Researcher: The target is the DNA translocase FtsK from Pseudomonadota: APGESSGEADPMYDQAVAIVLQHRKASISLVQRHLRIGYNRAARLLEQMEKSGLVGALAANEDLSRFIL

The starting binder is a nanobody: QVQLVESGGGLVQPGGSLRLSCAASGFILSDYEVNWYRQVPGQGLEWVTSISDDGNIYYADSVKGRFTVSRDNPKSTVSLQMNSLKPEDTGVYYCMAENTTYYYDAHWGQGTQVTVSS

The two are predicted to dock like this:
Amino acid sequence: APGESSGEADPMYDQAVAIVLQHRKASISLVQRHLRIGYNRAARLLEQMEKSGLVGALAANEDLSRFIL
Amino acid sequence: QVQLVESGGGLVQPGGSLRLSCAASGFILSDYEVNWYRQVPGQGLEWVTSISDDGNIYYADSVKGRFTVSRDNPKSTVSLQMNSLKPEDTGVYYCMAENTTYYYDAHWGQGTQVTVSS
């Protein structure tokens, strides 16, 4: 829609989510080594995951199917 | 309180070796993934190696075959053996322990300087 925020998710976000879910670890270094990206970018991707509730759901051993789209 | 302290840095000639140590206090290291990063002057942090809580080990291509990481959970230490050092290995080396449950609440050491110079 017109006027949507210019703060779109990083284009690698879905890939980072897939890595975290595959390994069941919300680790900056895991994301870095799999995506071959810098520390700051990986940290921001995990921050997005934390805000989406993924990190909390992993810690609580919840059903993660809502994050697999 | 949680604390990480690196040691073992110094000045070596190319081809030399150093052994870095990262000592943890205030937490049970076995629950944490431990990472080594280095900062080269004028560049950002470069991931060097990781040793997971499960004991899996990963190396950056630039150090594979020359560096060996290990952990000693009873002593709450992680060590980085660096062999065949090159000038491009010069930098400040940091250990970092990641909590894999909730947090970007990584605990960082203060860093130890490694200088490889002829």
């Amino acid at each position: 829609a017109p006027g949507e925020s210019s703060g779109e998710a990083d284009p690698m976000y879905d890939q980072a989510v897939a890595i975290v879910l595959q390994h069941r670890k919300a680790s900056i270094s895991l994301v870095q080594r799999h995506l071959r990206i810098g520390y700051n970018r990986a940290a921001r991707l995990l921050e997005q995951m934390e805000k989406s509730g993924l990190v909390g759901a992993l810690a609580a051993n919840e059903d993660l199917s809502r994050f697999i789209l | 309180q949680v604390q990480l302290v690196e040691s073992g840095g110094g000045l070596v000639q190319p081809g030399g070796s150093l052994r870095l140590s990262c000592a943890a206090s205030g937490f049970i290291l076995s629950d944490y993934e431990v990472n080594w990063y280095r900062q080269v002057p004028g560049q950002g942090l470069e991931w060097v190696t990781s040793i997971s809580d499960d004991g899996n080990i990963y190396y950056a291509d630039s150090v594979k075959g020359r560096f060996t990481v290990s952990r000693d959970n009873p002593k709450s230490t992680v060590s980085l053996q660096m062999n065949s050092l090159k000038p491009e290995d010069t930098g400040v080396y940091y250990c970092m322990a990641e909590n894999t449950t909730y947090y970007y609440d990584a605990h960082w050491g203060q860093g130890t300087q490694v200088t490889v110079s002829s």

Where does it sit?

Modeller: On a largely helical face. Binder Glu33, Asp53 and Asp61 pair with target Arg33, Lys25 and Arg36, while framework residues cover target Tyr39. From CDR3, Glu98 hydrogen-bonds to target Ser27, Ser29 and the Ile28 backbone. Numbering is sequential along each chain, not an antibody scheme. All structures and effects of changes here are computed, not measured.

Researcher: How is binding affected by changing binder aspartate 31 to arginine in CDR1 and aspartate 53 to threonine in CDR2? Only Asp53 has a partner, target Lys25.

Modeller: Predicted binding is essentially unaffected. Neither new residue makes a lasting contact, so that salt bridge seems dispensable. The parent sequence stays, since only improvements are carried forward.

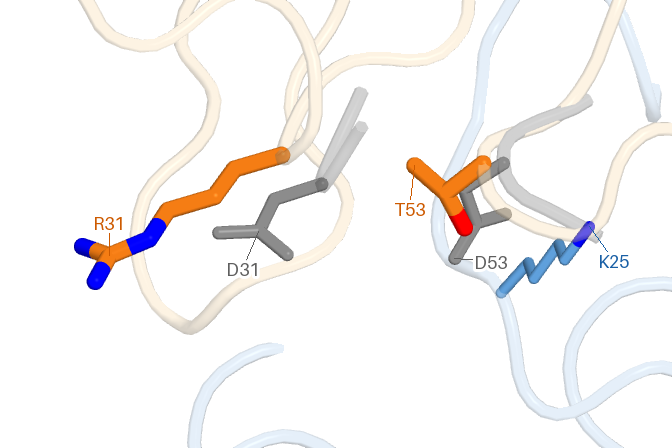
Aspartate 31 to arginine and aspartate 53 to threonine with target Lys25, showing old side chains in gray, new in orange and target residues in blue. In every panel, a dashed line is a polar contact in that particular model; the description keeps to bonds found in a majority of the models.

Researcher: Do asparagine 35 to histidine and tyrosine 58 to aspartate reduce affinity? Asn35 in CDR1 hydrogen-bonds to target Ser29, and Tyr58 in CDR2 rests against target Arg33.

Modeller: Yes, predicted affinity decreases. The mutant has no reliable placement, so contacts cannot explain why.

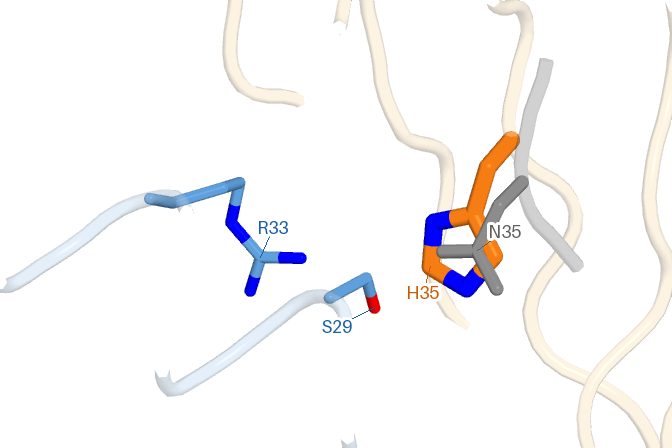
Asparagine 35 to histidine, with target Ser29 and Arg33.

Researcher: Describe binding with aspartate 54 to threonine, at a CDR2 position without a steady partner.

Modeller: It is modelled to bind much as the parent sequence does. Threonine finds no partner either.

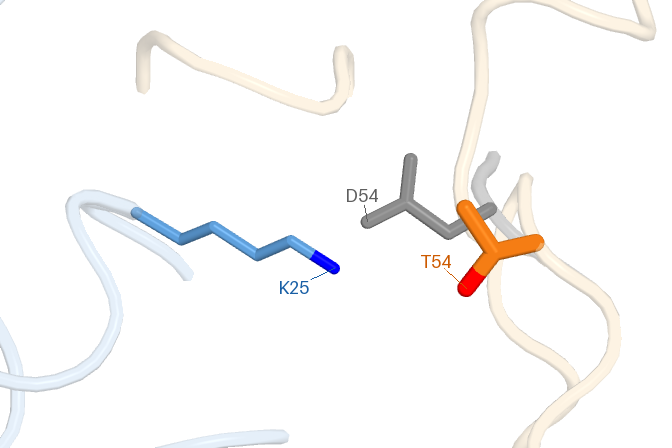
Aspartate 54 to threonine, with target Lys25.

Researcher: Does the hold differ with serine 50 to aspartate and tyrosine 103 to serine? Ser50 in CDR2 hydrogen-bonds to target Arg33; Tyr103 in CDR3 has no stable contact.

Modeller: Not really, in the prediction. Asp50 forms a salt bridge with target Arg33 and Ser103 grazes target Ala59, for no net benefit.

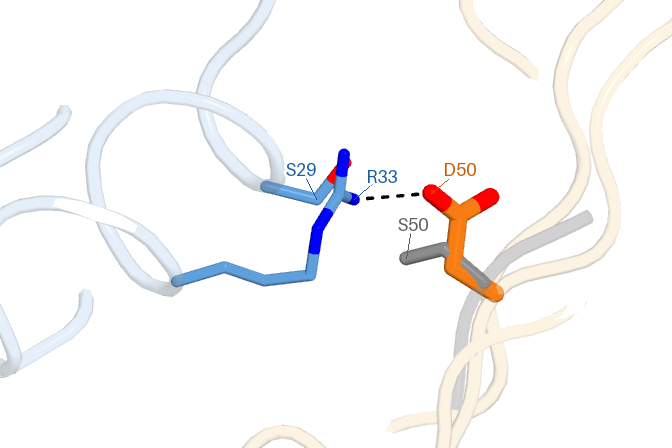
Serine 50 to aspartate, with target Ser29 and Arg33.

Researcher: Tell me if serine 52 to isoleucine compromises binding. This CDR2 serine just brushes target Lys25.

Modeller: No, predicted binding is intact. Isoleucine only skims target Lys25 and Arg33, probably burying little surface.

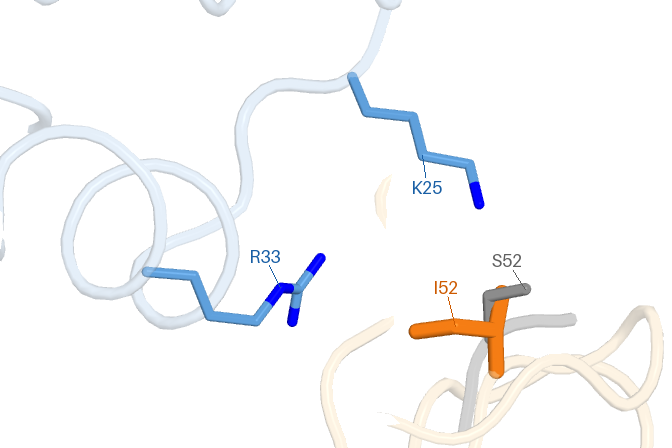
Serine 52 to isoleucine, with target Lys25 and Arg33.

Researcher: How do serine 50 to glycine and tyrosine 104 to arginine affect the favourability of binding? Ser50 bonds to target Arg33, and Tyr104 in CDR3 lies against target Leu46.

Modeller: It is predicted to go up, and this becomes the parent sequence. Gly50 loses its contact and Asp53 its salt bridge, but Arg104 pairs with target Glu50, and binder Thr100 meets target Lys25 and Ala26. Matching charges plausibly helps, though this mutant cannot separate the two changes.

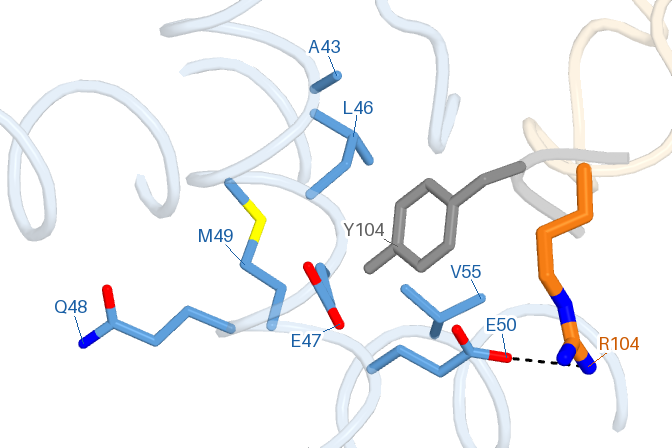
Tyrosine 104 to arginine, with target residues including Leu46, Glu47 and Glu50.

Researcher: Do glutamate 98 to asparagine and tyrosine 103 to asparagine reduce affinity? Glu98 grips target residues 27 to 29, and Tyr103 now contacts target Ala26, Ile28, Leu46, Glu47 and Glu50.

Modeller: Yes, predicted affinity falls sharply, and no dependable pose emerges. Losing a hydrogen-bond network and an aromatic ring together may be too much.

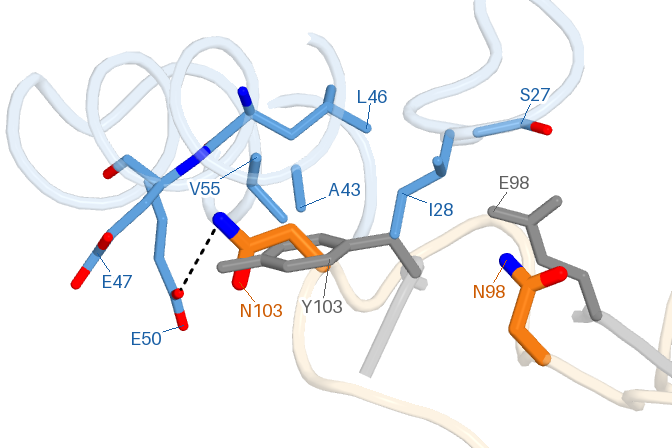
Glutamate 98 and tyrosine 103 each to asparagine, with target residues including Ser27, Ile28 and Leu46.

Researcher: Describe binding with asparagine 35 to glutamine and glutamate 98 to glutamine. Both originals hydrogen-bond to target Ser29.

Modeller: It is expected to be weaker than the parent sequence's. Gln35 still reaches target Ser29, but Gln98 keeps only its bond to the target Ile28 backbone. The target's serine hydroxyls may prefer a charged acceptor, although Gln35 could share the blame.

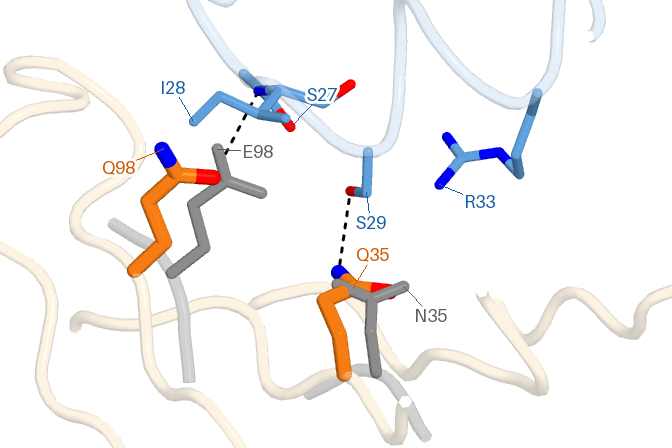
Asparagine 35 and glutamate 98 each to glutamine, with target Ser27, Ile28, Ser29 and Arg33.

Researcher: Does the hold differ with tyrosine 103 to glutamate alone? The ring lies across target Ile28, Leu46, Glu47 and Glu50.

Modeller: Yes, the modelled hold loosens. Glu103 leaves that patch and merely grazes target Ala59. A carboxylate probably suits neither its hydrophobic nor its acidic residues.

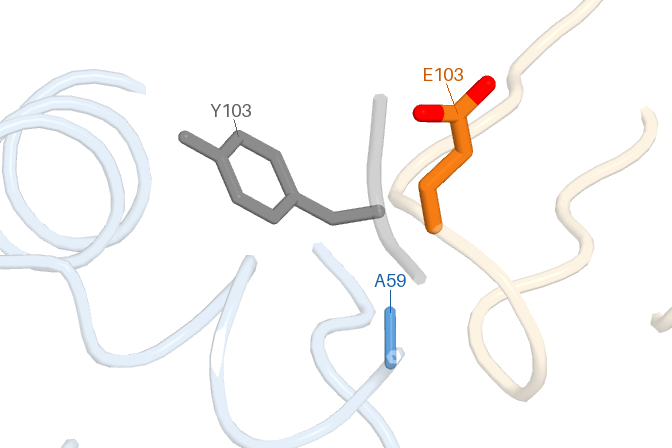
Tyrosine 103 to glutamate, with target Ala59 and the old binder overlaid on the new pose.

Researcher: Tell me if arginine 104 to lysine compromises binding. Arg104 pairs with target Glu50.

Modeller: No, computed binding is intact. Lysine keeps the salt bridge, suggesting either positive side chain serves.

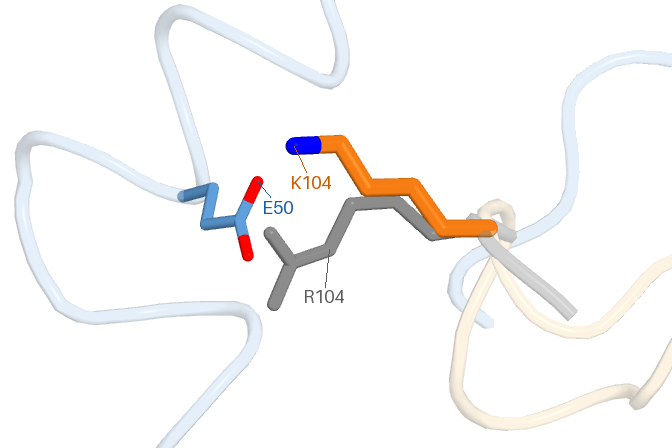
Arginine 104 to lysine, with target Glu50.

Researcher: How is favourability affected by asparagine 35 to serine and threonine 100 to tyrosine? Asn35 bonds to target Ser29; Thr100 in CDR3 touches target Lys25 and pairs backbones with target Ala26.

Modeller: It goes down in the prediction, with no trustworthy pose to explain it. Every mutant replacing Asn35 has suffered, but always alongside another change.

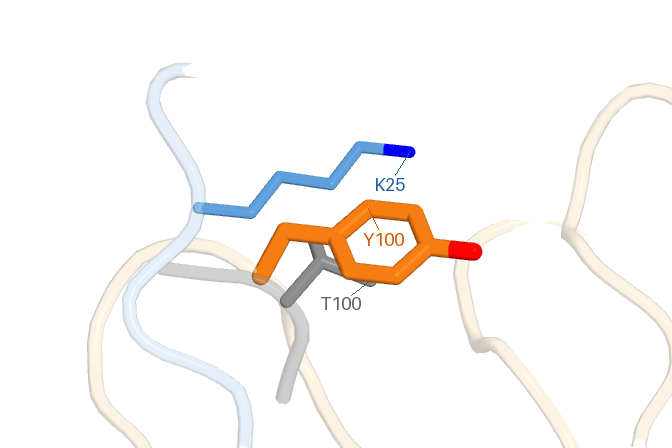
Threonine 100 to tyrosine, with target Lys25.

Researcher: Do tyrosine 58 to histidine and threonine 100 to arginine reduce affinity? The originals lean on target Arg33 and Lys25, respectively.

Modeller: No, predicted affinity seems steady. His58 stays against target Arg33 and adds a hydrogen bond, while Arg100 hardly reaches target Lys25. Gain and loss may cancel.

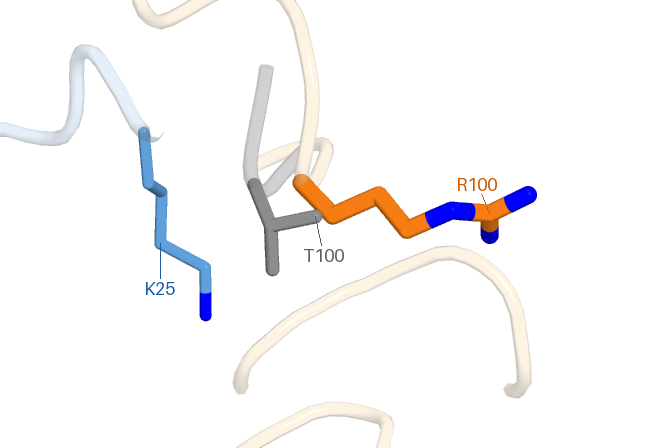
Threonine 100 to arginine, with target Lys25.

Researcher: Describe binding with threonine 100 to asparagine and tyrosine 103 to phenylalanine. Both originals bond to the target Ala26 backbone, and Tyr103 also to target Glu50.

Modeller: It is modelled to match the parent sequence. The backbone bonds and ring packing survive, so the lost hydrogen bond to target Glu50 looks expendable.

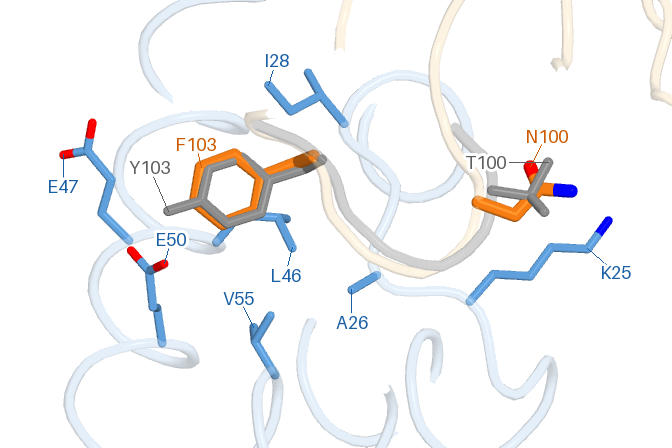
Threonine 100 to asparagine and tyrosine 103 to phenylalanine, with target residues including Lys25, Ala26 and Glu50.

Researcher: Does the hold differ with glutamate 33 to glycine? This CDR1 residue bonds to target Ser29 and Arg33.

Modeller: Not appreciably, as computed. Those contacts vanish, but binder Asp53 and Asp54 pick up target Lys25, perhaps compensating.

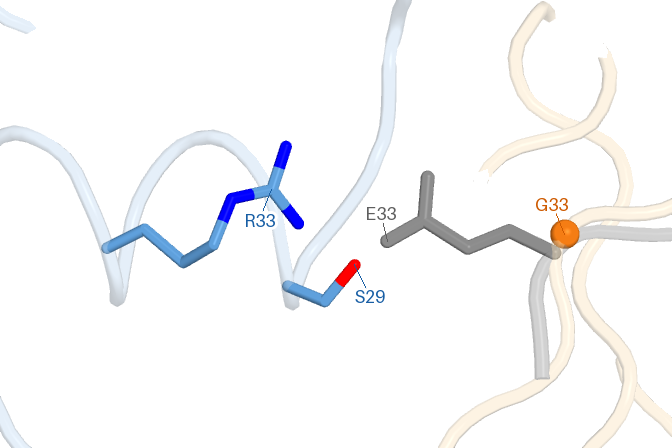
Glutamate 33 to glycine, with target Ser29 and Arg33.

Researcher: Tell me if arginine 104 to lysine with alanine 106 to tryptophan compromises binding. Arg104 pairs with target Glu50; Ala106 in CDR3 has no steady contact.

Modeller: It doesn't; predicted binding strengthens, giving a new parent sequence. Lys104 bridges target Glu47 and Glu50, and Trp106 settles against target Ile28. Since lysine alone is neutral, tryptophan's hydrophobic contact probably makes the difference.

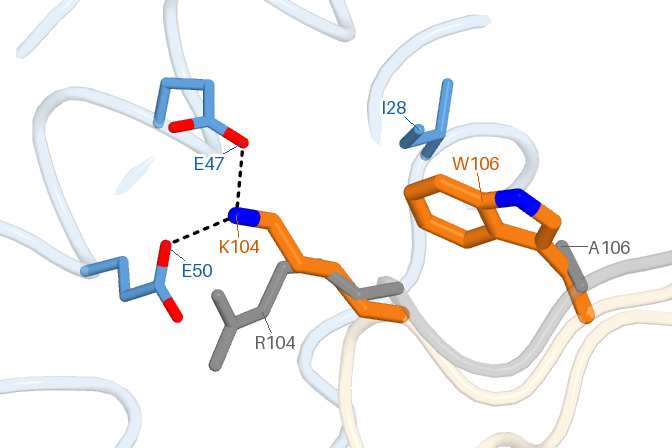
Arginine 104 to lysine and alanine 106 to tryptophan, with target Ile28, Glu47 and Glu50.

Researcher: How is favourability affected by threonine 100 to serine and lysine 104 to tyrosine? Thr100 touches target Lys25, and Lys104 pairs with both target glutamates.

Modeller: It is predicted to drop steeply. Ser100 scarcely meets target Lys25, and Tyr104 rests on the glutamates without salt bridges. The lost charge is the likelier cause, though it is not isolated.

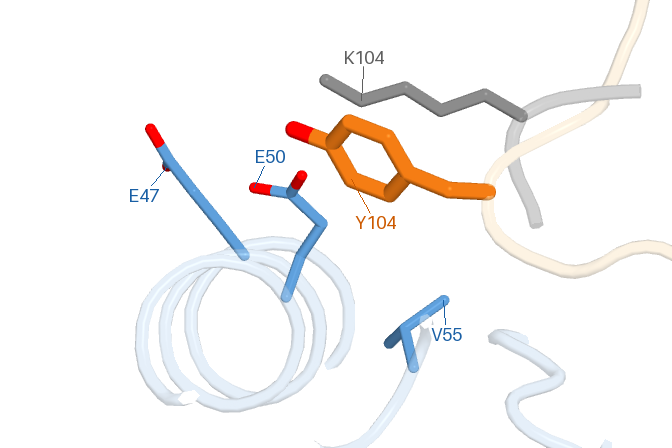
Lysine 104 to tyrosine, with target Glu47, Glu50 and Val55.

Researcher: Does glycine 50 to serine reduce affinity? The glycine has no lasting contact.

Modeller: No, predicted affinity increases, so serine returns to the parent sequence. It lightly touches target Ser29 and Arg33, and binder Tyr102 gains target Ala59. These contacts explain little, but the result suggests that the earlier gain with glycine comes from Arg104.

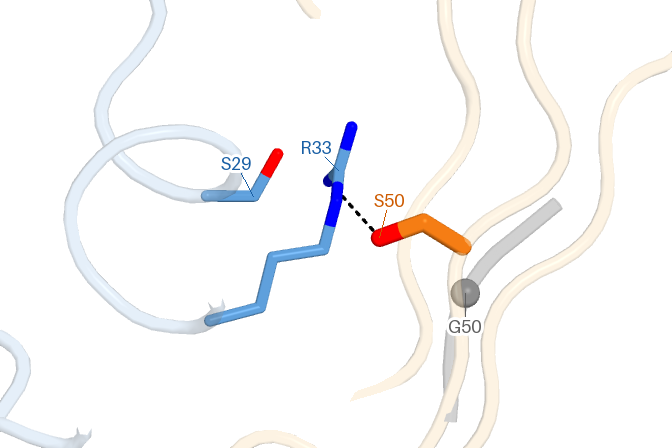
Glycine 50 to serine, with target Ser29 and Arg33.

Researcher: Describe binding with tyrosine 103 to phenylalanine and lysine 104 to arginine. Tyr103 touches target Leu46, Glu50 and Val55 and bonds to Glu47; Lys104 bridges both target glutamates.

Modeller: It is modelled as tighter than the parent sequence's, and both changes stay. Phe103 trades the hydrogen bond for packing against target Ile28 and Glu47, while Arg104 pairs only with target Glu50. The ring may seat better, but both changes appear in earlier neutral mutants, so context probably matters.

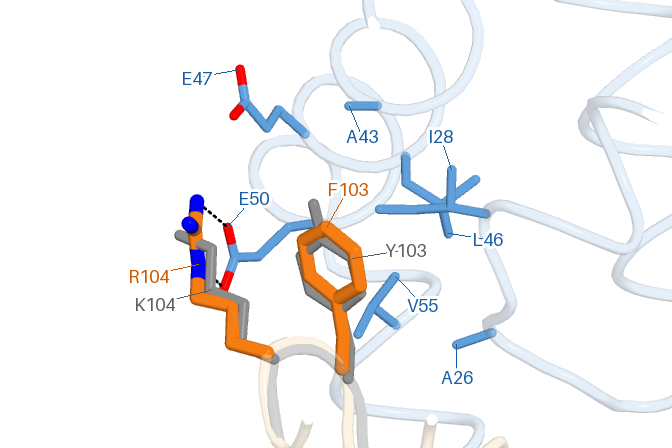
Tyrosine 103 to phenylalanine and lysine 104 to arginine, with target residues including Ile28, Leu46, Glu47 and Glu50.

Researcher: Which design is best overall?

Modeller: That last mutant: QVQLVESGGGLVQPGGSLRLSCAASGFILSDYEVNWYRQVPGQGLEWVTSISDDGNIYYADSVKGRFTVSRDNPKSTVSLQMNSLKPEDTGVYYCMAENTTYFRDWHWGQGTQVTVSS

It differs from the start by Phe103, Arg104 and Trp106. Its predicted binding is far better, with moderate confidence in the interface.

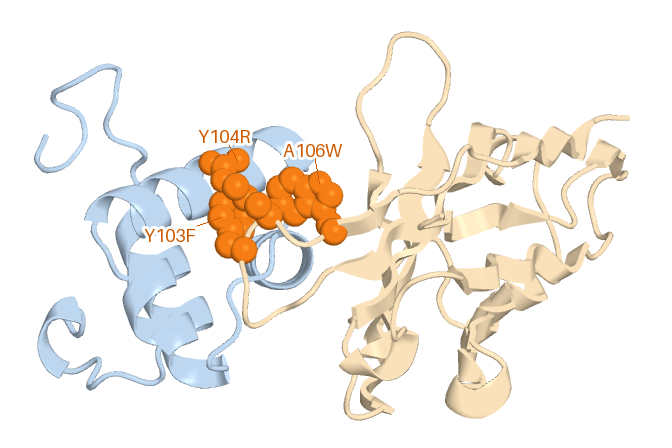
The final complex, with the target pale blue, the binder pale orange and side chains differing from the start as orange spheres.

Researcher: What does this target want from a binder?

Modeller: The predictions favour a CDR3 with an aromatic ring at 103, a positive charge at 104 facing target Glu50, and tryptophan at 106 against target Ile28. They favour serine over glycine at binder position 50 and, less certainly, keeping binder Glu98 and Asn35 bonded to target Ser29. The framework contacts with target Tyr39 persist but are untested, while binder positions 31, 33 and 52 to 54 tolerate the changes tried. The predictions argue against an acid at 103, tyrosine in place of the charge at 104, and probably a neutral amide at 98.